# Designing a nanobody against a BD-FAE-like domain-containing protein from Micrococcales

Target sequence: MTDLLDLVAREPDAVLRYGAAPQQIADRYAARPPGRGPVVLVHGGFWRARWDRTHLRPLAAALADRGYDVLLPEYRRVGDPGGGWPGTGADVVALVAALPALVGAAPRTTLVGHSAGGHLALWSQAAHPSPHIGAVVALAGVADLRAAADLHLSDDAVLELLGDHPLAPADPLQLPAPPMPVTLMHGTDDSDVPPALGRAYAARHPRARLIELAGTDHFDLVDPRTPAFDTLLTLLP

Starting nanobody, numbered sequentially along the chain: QLQLVESGGGLVQAGGSMRLSCAASRNIRGIIMGWHRQAPGKQRELVAKIMGTNKHEADSVKGRFTISRDNTKNTVYLQMNSLKVEDTAVYYCAASPWSSSDTYWGQGTQVTVSS

The two are predicted to dock like this:
Amino acid sequence: MTDLLDLVAREPDAVLRYGAAPQQIADRYAARPPGRGPVVLVHGGFWRARWDRTHLRPLAAALADRGYDVLLPEYRRVGDPGGGWPGTGADVVALVAALPALVGAAPRTTLVGHSAGGHLALWSQAAHPSPHIGAVVALAGVADLRAAADLHLSDDAVLELLGDHPLAPADPLQLPAPPMPVTLMHGTDDSDVPPALGRAYAARHPRARLIELAGTDHFDLVDPRTPAFDTLLTLLP
Amino acid sequence: QLQLVESGGGLVQAGGSMRLSCAASRNIRGIIMGWHRQAPGKQRELVAKIMGTNKHEADSVKGRFTISRDNTKNTVYLQMNSLKVEDTAVYYCAASPWSSSDTYWGQGTQVTVSS
Repeated sequence: MTDLLDLVAREPDAVLRYGAAPQQIADRYAARPPGRGPVVLVHGGFWRARWDRTHLRPLAAALADRGYDVLLPEYRRVGDPGGGWPGTGADVVALVAALPALVGAAPRTTLVGHSAGGHLALWSQAAHPSPHIGAVVALAGVADLRAAADLHLSDDAVLELLGDHPLAPADPLQLPAPPMPVTLMHGTDDSDVPPALGRAYAARHPRARLIELAGTDHFDLVDPRTPAFDTLLTLLP
Repeated sequence: QLQLVESGGGLVQAGGSMRLSCAASRNIRGIIMGWHRQAPGKQRELVAKIMGTNKHEADSVKGRFTISRDNTKNTVYLQMNSLKVEDTAVYYCAASPWSSSDTYWGQGTQVTVSS
């Protein structure tokens, strides 16, 4: 089986701009056929510039083939000018604020984030909730930044992201729950972001839904060829 | 600890072809793999890299060199066609994992293109 990172996706239908920085763009995959709500898909890579959005193009295309109008944004990351905290978080907030101009007024958008993108999805709607977002789905999300820092995940990626900024305001676990429905999906075999982070979030925020997938690793969650894709589809309108 | 071993270098006539291999000591899933080269008296420069299905080849080699990977063998390849004397260099494999801020380097393999 070809690895997710080796999958070939069709080119996006458009590349849209939501700001002046080179990274303030989004791939668009138009719904085929139209009729389902829009989806924003926020990529991971521990907030670092070396990992861009393109590894999620196969998932974006697969969702669009199921009738979702998909935006796959880029954002300024650690290593980019203006990346890191708060710029990395601010770009996701800016993308969400631009949604009426990018995808129109209705229906409400589902914000889906993977890994570090799951952190950004949860954080953005806890700290800056938007009427344009109807639900948040975190796929193997870094939902507990204190634990991620204490575990030194990815060579202290949390400390690199934050620099001198305080952790608590950036930490979805410590913030109040977002006002819209939140679902966490996590693989039990995830060795990049331990499932304990999702469990801690769900324990602190009991209105959030936690779905754990047996025998599933960090990348299976975003591979449209696995059962995780079918589970994700149940969480979208 | 990620170890990288390059092979496949050697002497080749201009216009010829050569394939370099880089074997990793561990699974390369979630790793950006690449090739760099350093000609005598020059700085090390990127030749090609691959992240998932996204390939980048430097302008100086575009259309002549192709990077590829085989995750089942933990190996990345550089297919070099239409070789030129200016392609003479030591070629280094590089790996940048998802779970690390570091880049890991092989020891290099010599490619010499004779006129």

Every structure and every verdict on binding here is computed, not measured.

## 1. S99M

Would S99M, in CDR3, be predicted to bind less well than the starting design, our first template? Yes, far less well. The serine only brushes target S154, D155 and D192. With methionine, the complex cannot be modelled reliably, so contacts cannot explain the loss.

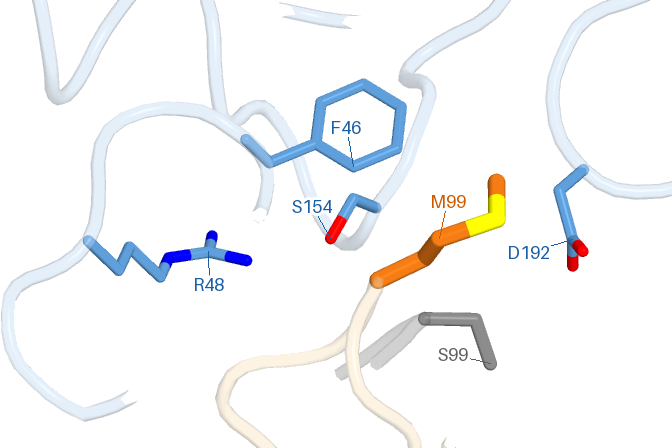
S99M near target F46, R48, S154 and D192, with the old side chain gray, the new one orange and target residues blue. The close-ups each come from a single predicted structure, whose polar contacts are dashed; the text follows the consensus of the predictions, so the two can differ.

## 2. W98R

Is the binder improved by W98R in CDR3? It appears not; predicted binding worsens sharply. The tryptophan nestles among target G44, G45, F46, W51, H55, D192, H218 and F219. Arginine yields no trustworthy structure, but this ring-rich pocket probably suits an aromatic side chain better than a charged one.

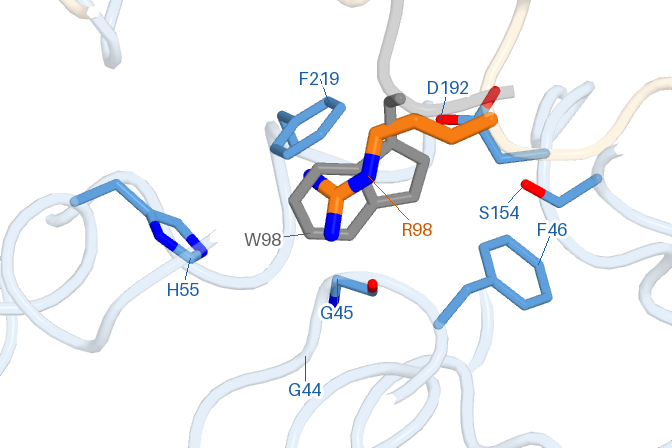
W98R with target G44, G45, F46, H55, S154, D192 and F219.

## 3. M51F and S96A

Is the joint effect of M51F and S96A on predicted affinity enhancing, neutral or detrimental? Enhancing, and this candidate becomes the template. In CDR2, methionine rests against target W51, whereas phenylalanine also reaches L5 and H55. In CDR3, alanine lies against target R50 as serine does, and binder T103 gains a hydrogen bond to that arginine. Broader aromatic packing may help, but neither substitution can claim the gain alone.

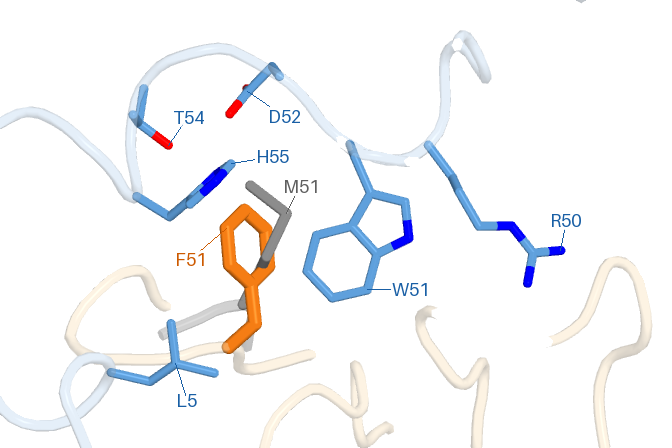
M51F with target L5, R50, W51, D52, T54 and H55.

## 4. I32L

How does I32L, in CDR1, compare with the template in predicted affinity? It outperforms it and is kept. Isoleucine contacts target R50 and W51, leucine only W51. However, binder S99 gains a hydrogen bond to target D192, and binder S101 settles against target D155. The different branching may let CDR3 sit better.

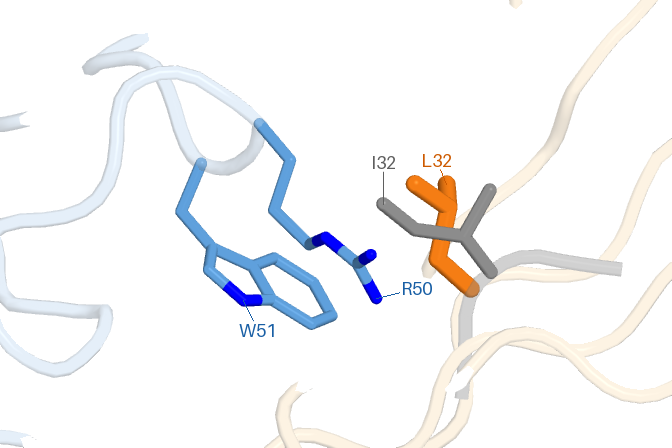
I32L with target R50 and W51.

## 5. P97S

Would the P97S candidate be expected to bind less well than the template? Yes, by a wide margin. This CDR3 proline grazes target R50 and W51, and serine grazes only W51. Binder W98 gains a hydrogen bond to target S115, while binder S99 loses its bond to target D192. These small shifts do not explain so large a drop.

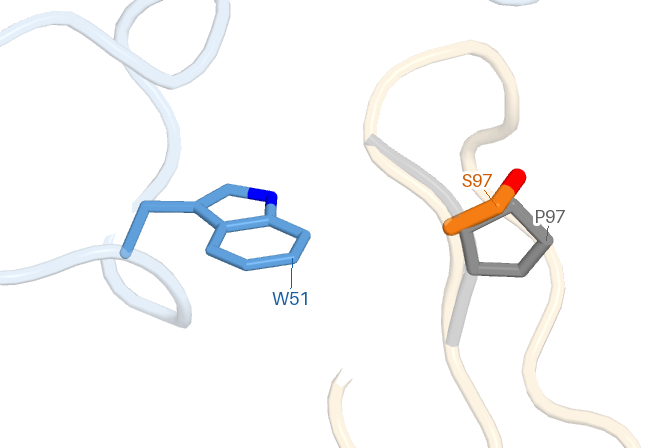
P97S beside target W51.

## 6. G52L

Does G52L in CDR2 improve predicted binding? It appears so, and the leucine is carried forward. Glycine makes only slight contact with target L5 and D6. Leucine reaches target F219, and binder W98 picks up contact with target H114. Covering the phenylalanine ring with a nonpolar side chain is a plausible source of the gain.

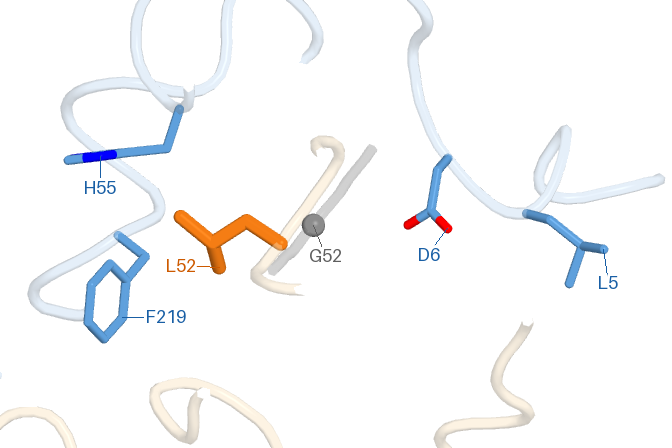
G52L with target L5, D6, H55 and F219.

## 7. G30L and S100L

Are G30L and S100L together enhancing, neutral or detrimental for modelled affinity? Strongly detrimental. In CDR1, leucine presses on target F219, which glycine hardly reaches. In CDR3, replacing serine removes hydrogen bonds to target S154 and D155, leaving only glancing contacts. Binder N54 gains a bond to the backbone of target T54, but binder W98 loses its contact with target H114 and its backbone bond to S154. The lost polar contacts may matter, though the two substitutions cannot be judged separately here.

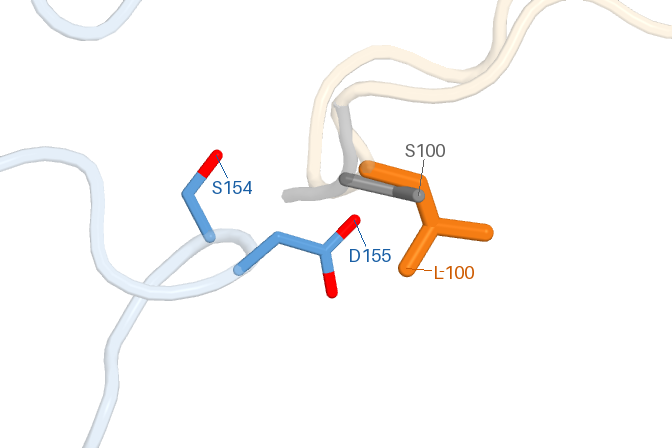
S100L with target S154 and D155.

## 8. G30Y

How does G30Y measure up to the template in predicted affinity? It falls short. Tyrosine lies against target F219 more fully than glycine, but its hydroxyl finds no partner on the target. Binder W98 again loses its contact with target H114 and its backbone bond to S154. In this template, the added bulk seems to cost more than it earns.

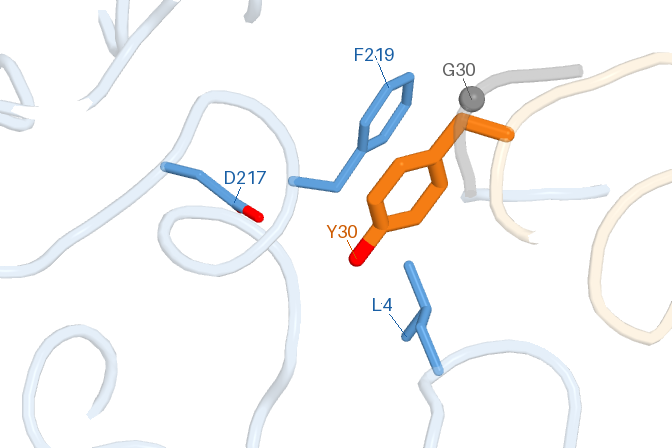
G30Y with target L4, D217 and F219.

## 9. T53G and N54A

Would a candidate with T53G and N54A, both in CDR2, bind less well than the template? No, it is predicted to bind better, and both substitutions stay. Glycine gives up threonine's packing against target D6 and L7 and its hydrogen bond to the L7 backbone. Alanine loses asparagine's bond to target T54 but still touches T54 and H55. Binder L52 now also reaches target H55, so the smaller pair may let the loop fit more closely.

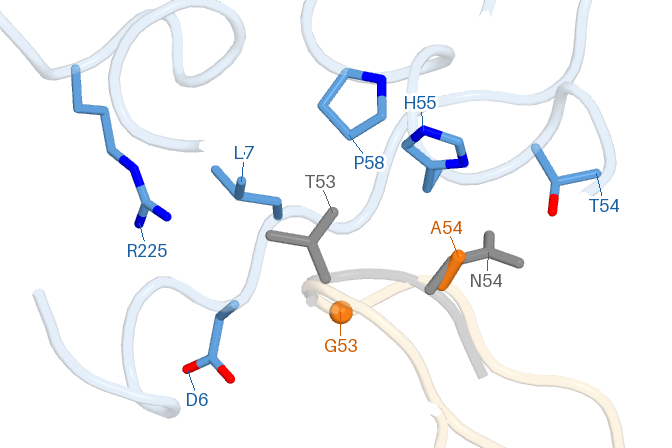
T53G and N54A with target D6, L7, T54, H55, P58 and R225.

## 10. W98E

Is the binder improved by W98E? It appears not; computed binding worsens. Glutamate still contacts target G45, F46 and W51 and forms a hydrogen bond to the G45 backbone. Yet it leaves much of tryptophan's pocket empty and brings a negative charge near target D192, whose bond to binder S99 disappears. Lost packing and repulsion probably both contribute.

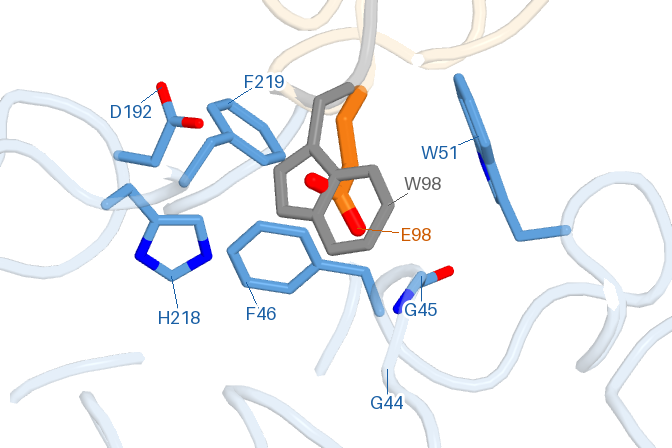
W98E with target G44, G45, F46, W51, D192, H218 and F219.

## 11. T103S

Would you class T103S, in CDR3, as enhancing, neutral or detrimental for predicted affinity? Neutral, so the template keeps threonine. Both residues form a hydrogen bond to target R50, which suggests that threonine's extra methyl group adds little.

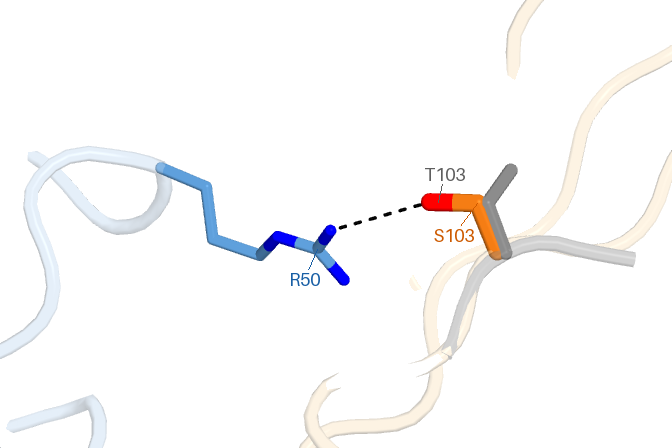
T103S beside target R50.

## 12. G30Y

How does G30Y compare in expected affinity with the template, which now carries T53G and N54A? It comes out ahead and is adopted. Where glycine only skims target F219, tyrosine lies against F219 and D217 and forms a hydrogen bond to D217. This apparently outweighs losing the salt bridges from binder R29 to target D217 and D220, and the backbone bond from binder W98 to target S154. The same substitution hurts in candidate 8, so its effect depends on the surrounding design.

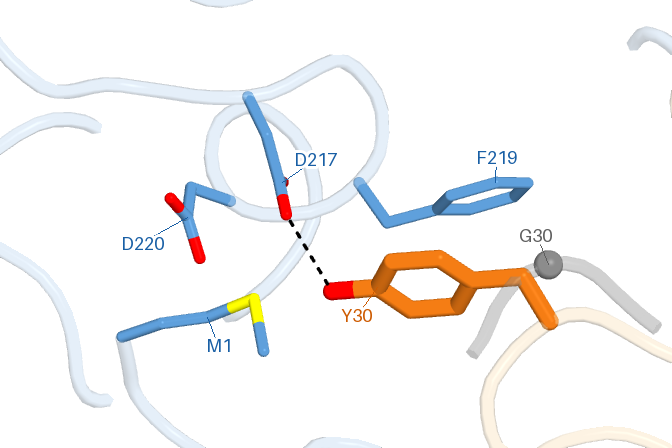
G30Y with target M1, D217, F219 and D220.

## 13. Y30F and K49Y

Would Y30F with K49Y be predicted to bind less well than the template? Yes, much less well. Phenylalanine keeps the packing but lacks the hydroxyl that bonds to target D217. In CDR2, lysine scarcely meets target R50, while its tyrosine replacement bonds to target D52. The salt bridges of binder R29 and the backbone bond of binder W98 return without rescuing the candidate. The missing hydroxyl is a suspect, but K49Y could also be responsible.

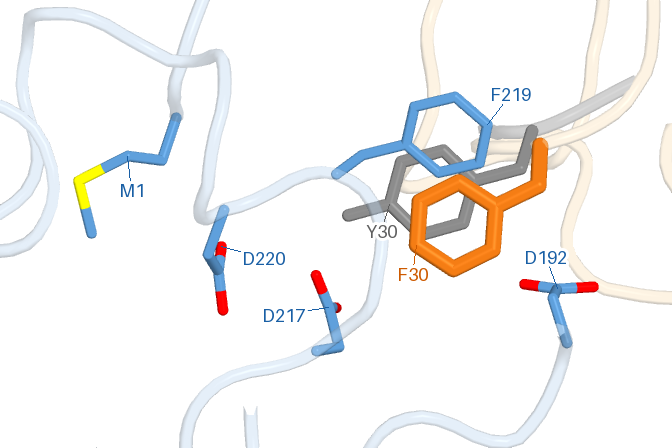
Y30F with target M1, D192, D217, F219 and D220.

## 14. F51S

Does F51S make a better binder? It appears not; predicted binding weakens. Phenylalanine spans target W51, H55 and F219, whereas serine retains only W51, and binder L52 slips away from target H55. New contacts elsewhere, including a salt bridge from binder R69 to target D3, do not compensate. This cluster of rings seems to prefer a large nonpolar partner.

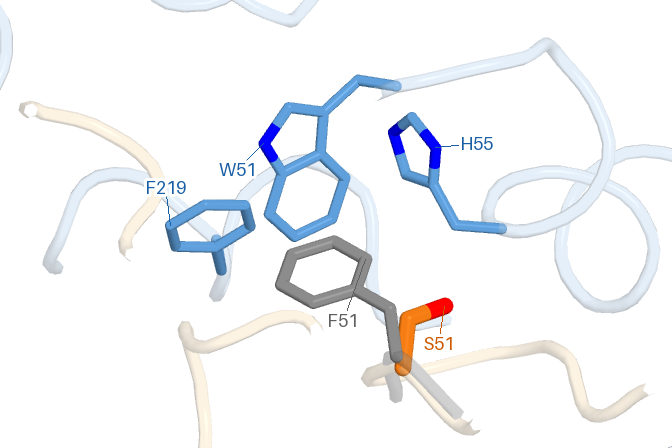
F51S with target W51, H55 and F219.

## 15. P97L

Is P97L enhancing, neutral or detrimental for computed affinity? Neutral, and proline stays. Both residues merely graze target W51. Binder W98 regains its backbone bond to target S154, while binder S99 loses its bond to target D192. P97S loses that bond too, so its much poorer result may instead reflect a need for nonpolar bulk here.

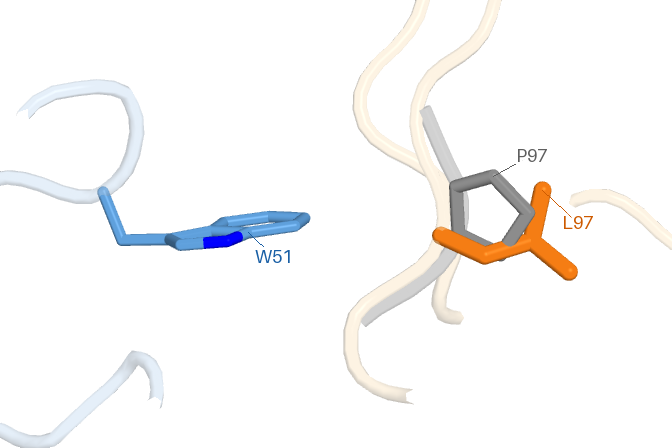
P97L beside target W51.

## 16. W98E

How does W98E fare in predicted affinity against the template that now includes G30Y? It falls far short. Glutamate again bonds to the backbone of target G45 but sits near the like charge of D192 and gives up tryptophan's contacts with target G44, H55, H218 and F219. New polar contacts elsewhere, such as a salt bridge from binder K49 to target D52, apparently cannot replace a filled pocket.

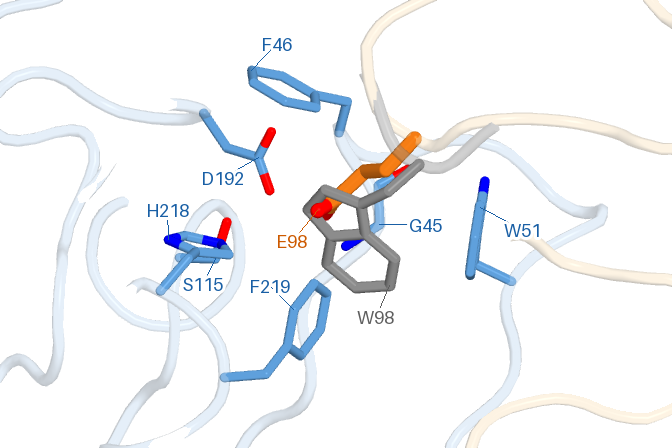
W98E with target G45, F46, W51, S115, D192, H218 and F219.

## What the target wants

The best design is candidate 12, which carries G30Y, I32L, M51F, G52L, T53G, N54A and S96A and is predicted to bind far better than the start.

Its sequence is: QLQLVESGGGLVQAGGSMRLSCAASRNIRYILMGWHRQAPGKQRELVAKIFLGAKHEADSVKGRFTISRDNTKNTVYLQMNSLKVEDTAVYYCAAAPWSSSDTYWGQGTQVTVSS

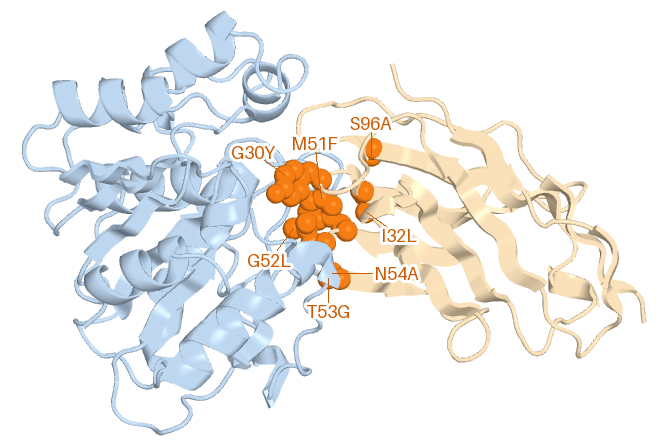
The final complex, with the target pale blue, the binder pale orange and side chains that differ from the start as orange spheres.

The predictions favor tryptophan at binder position 98, filling the pocket lined by target F46, W51, H55, H218 and F219. Around it they favor nonpolar cover from binder L32, F51 and L52 over target W51, H55 and F219. Small residues at binder positions 53 and 54 work as a pair, and with them in place, tyrosine at 30 can bond to target D217.

The rest of the modelled interface is largely polar: binder S99, S100 and S101 offer hydroxyls to target D192 and D155, and either threonine or serine at binder position 103 serves target R50. Binder position 97 accepts proline or leucine.

On the binder, the predictions disfavor arginine or glutamate at 98, serine at 51 or 97, methionine at 99, and the pairs G30L with S100L and Y30F with K49Y.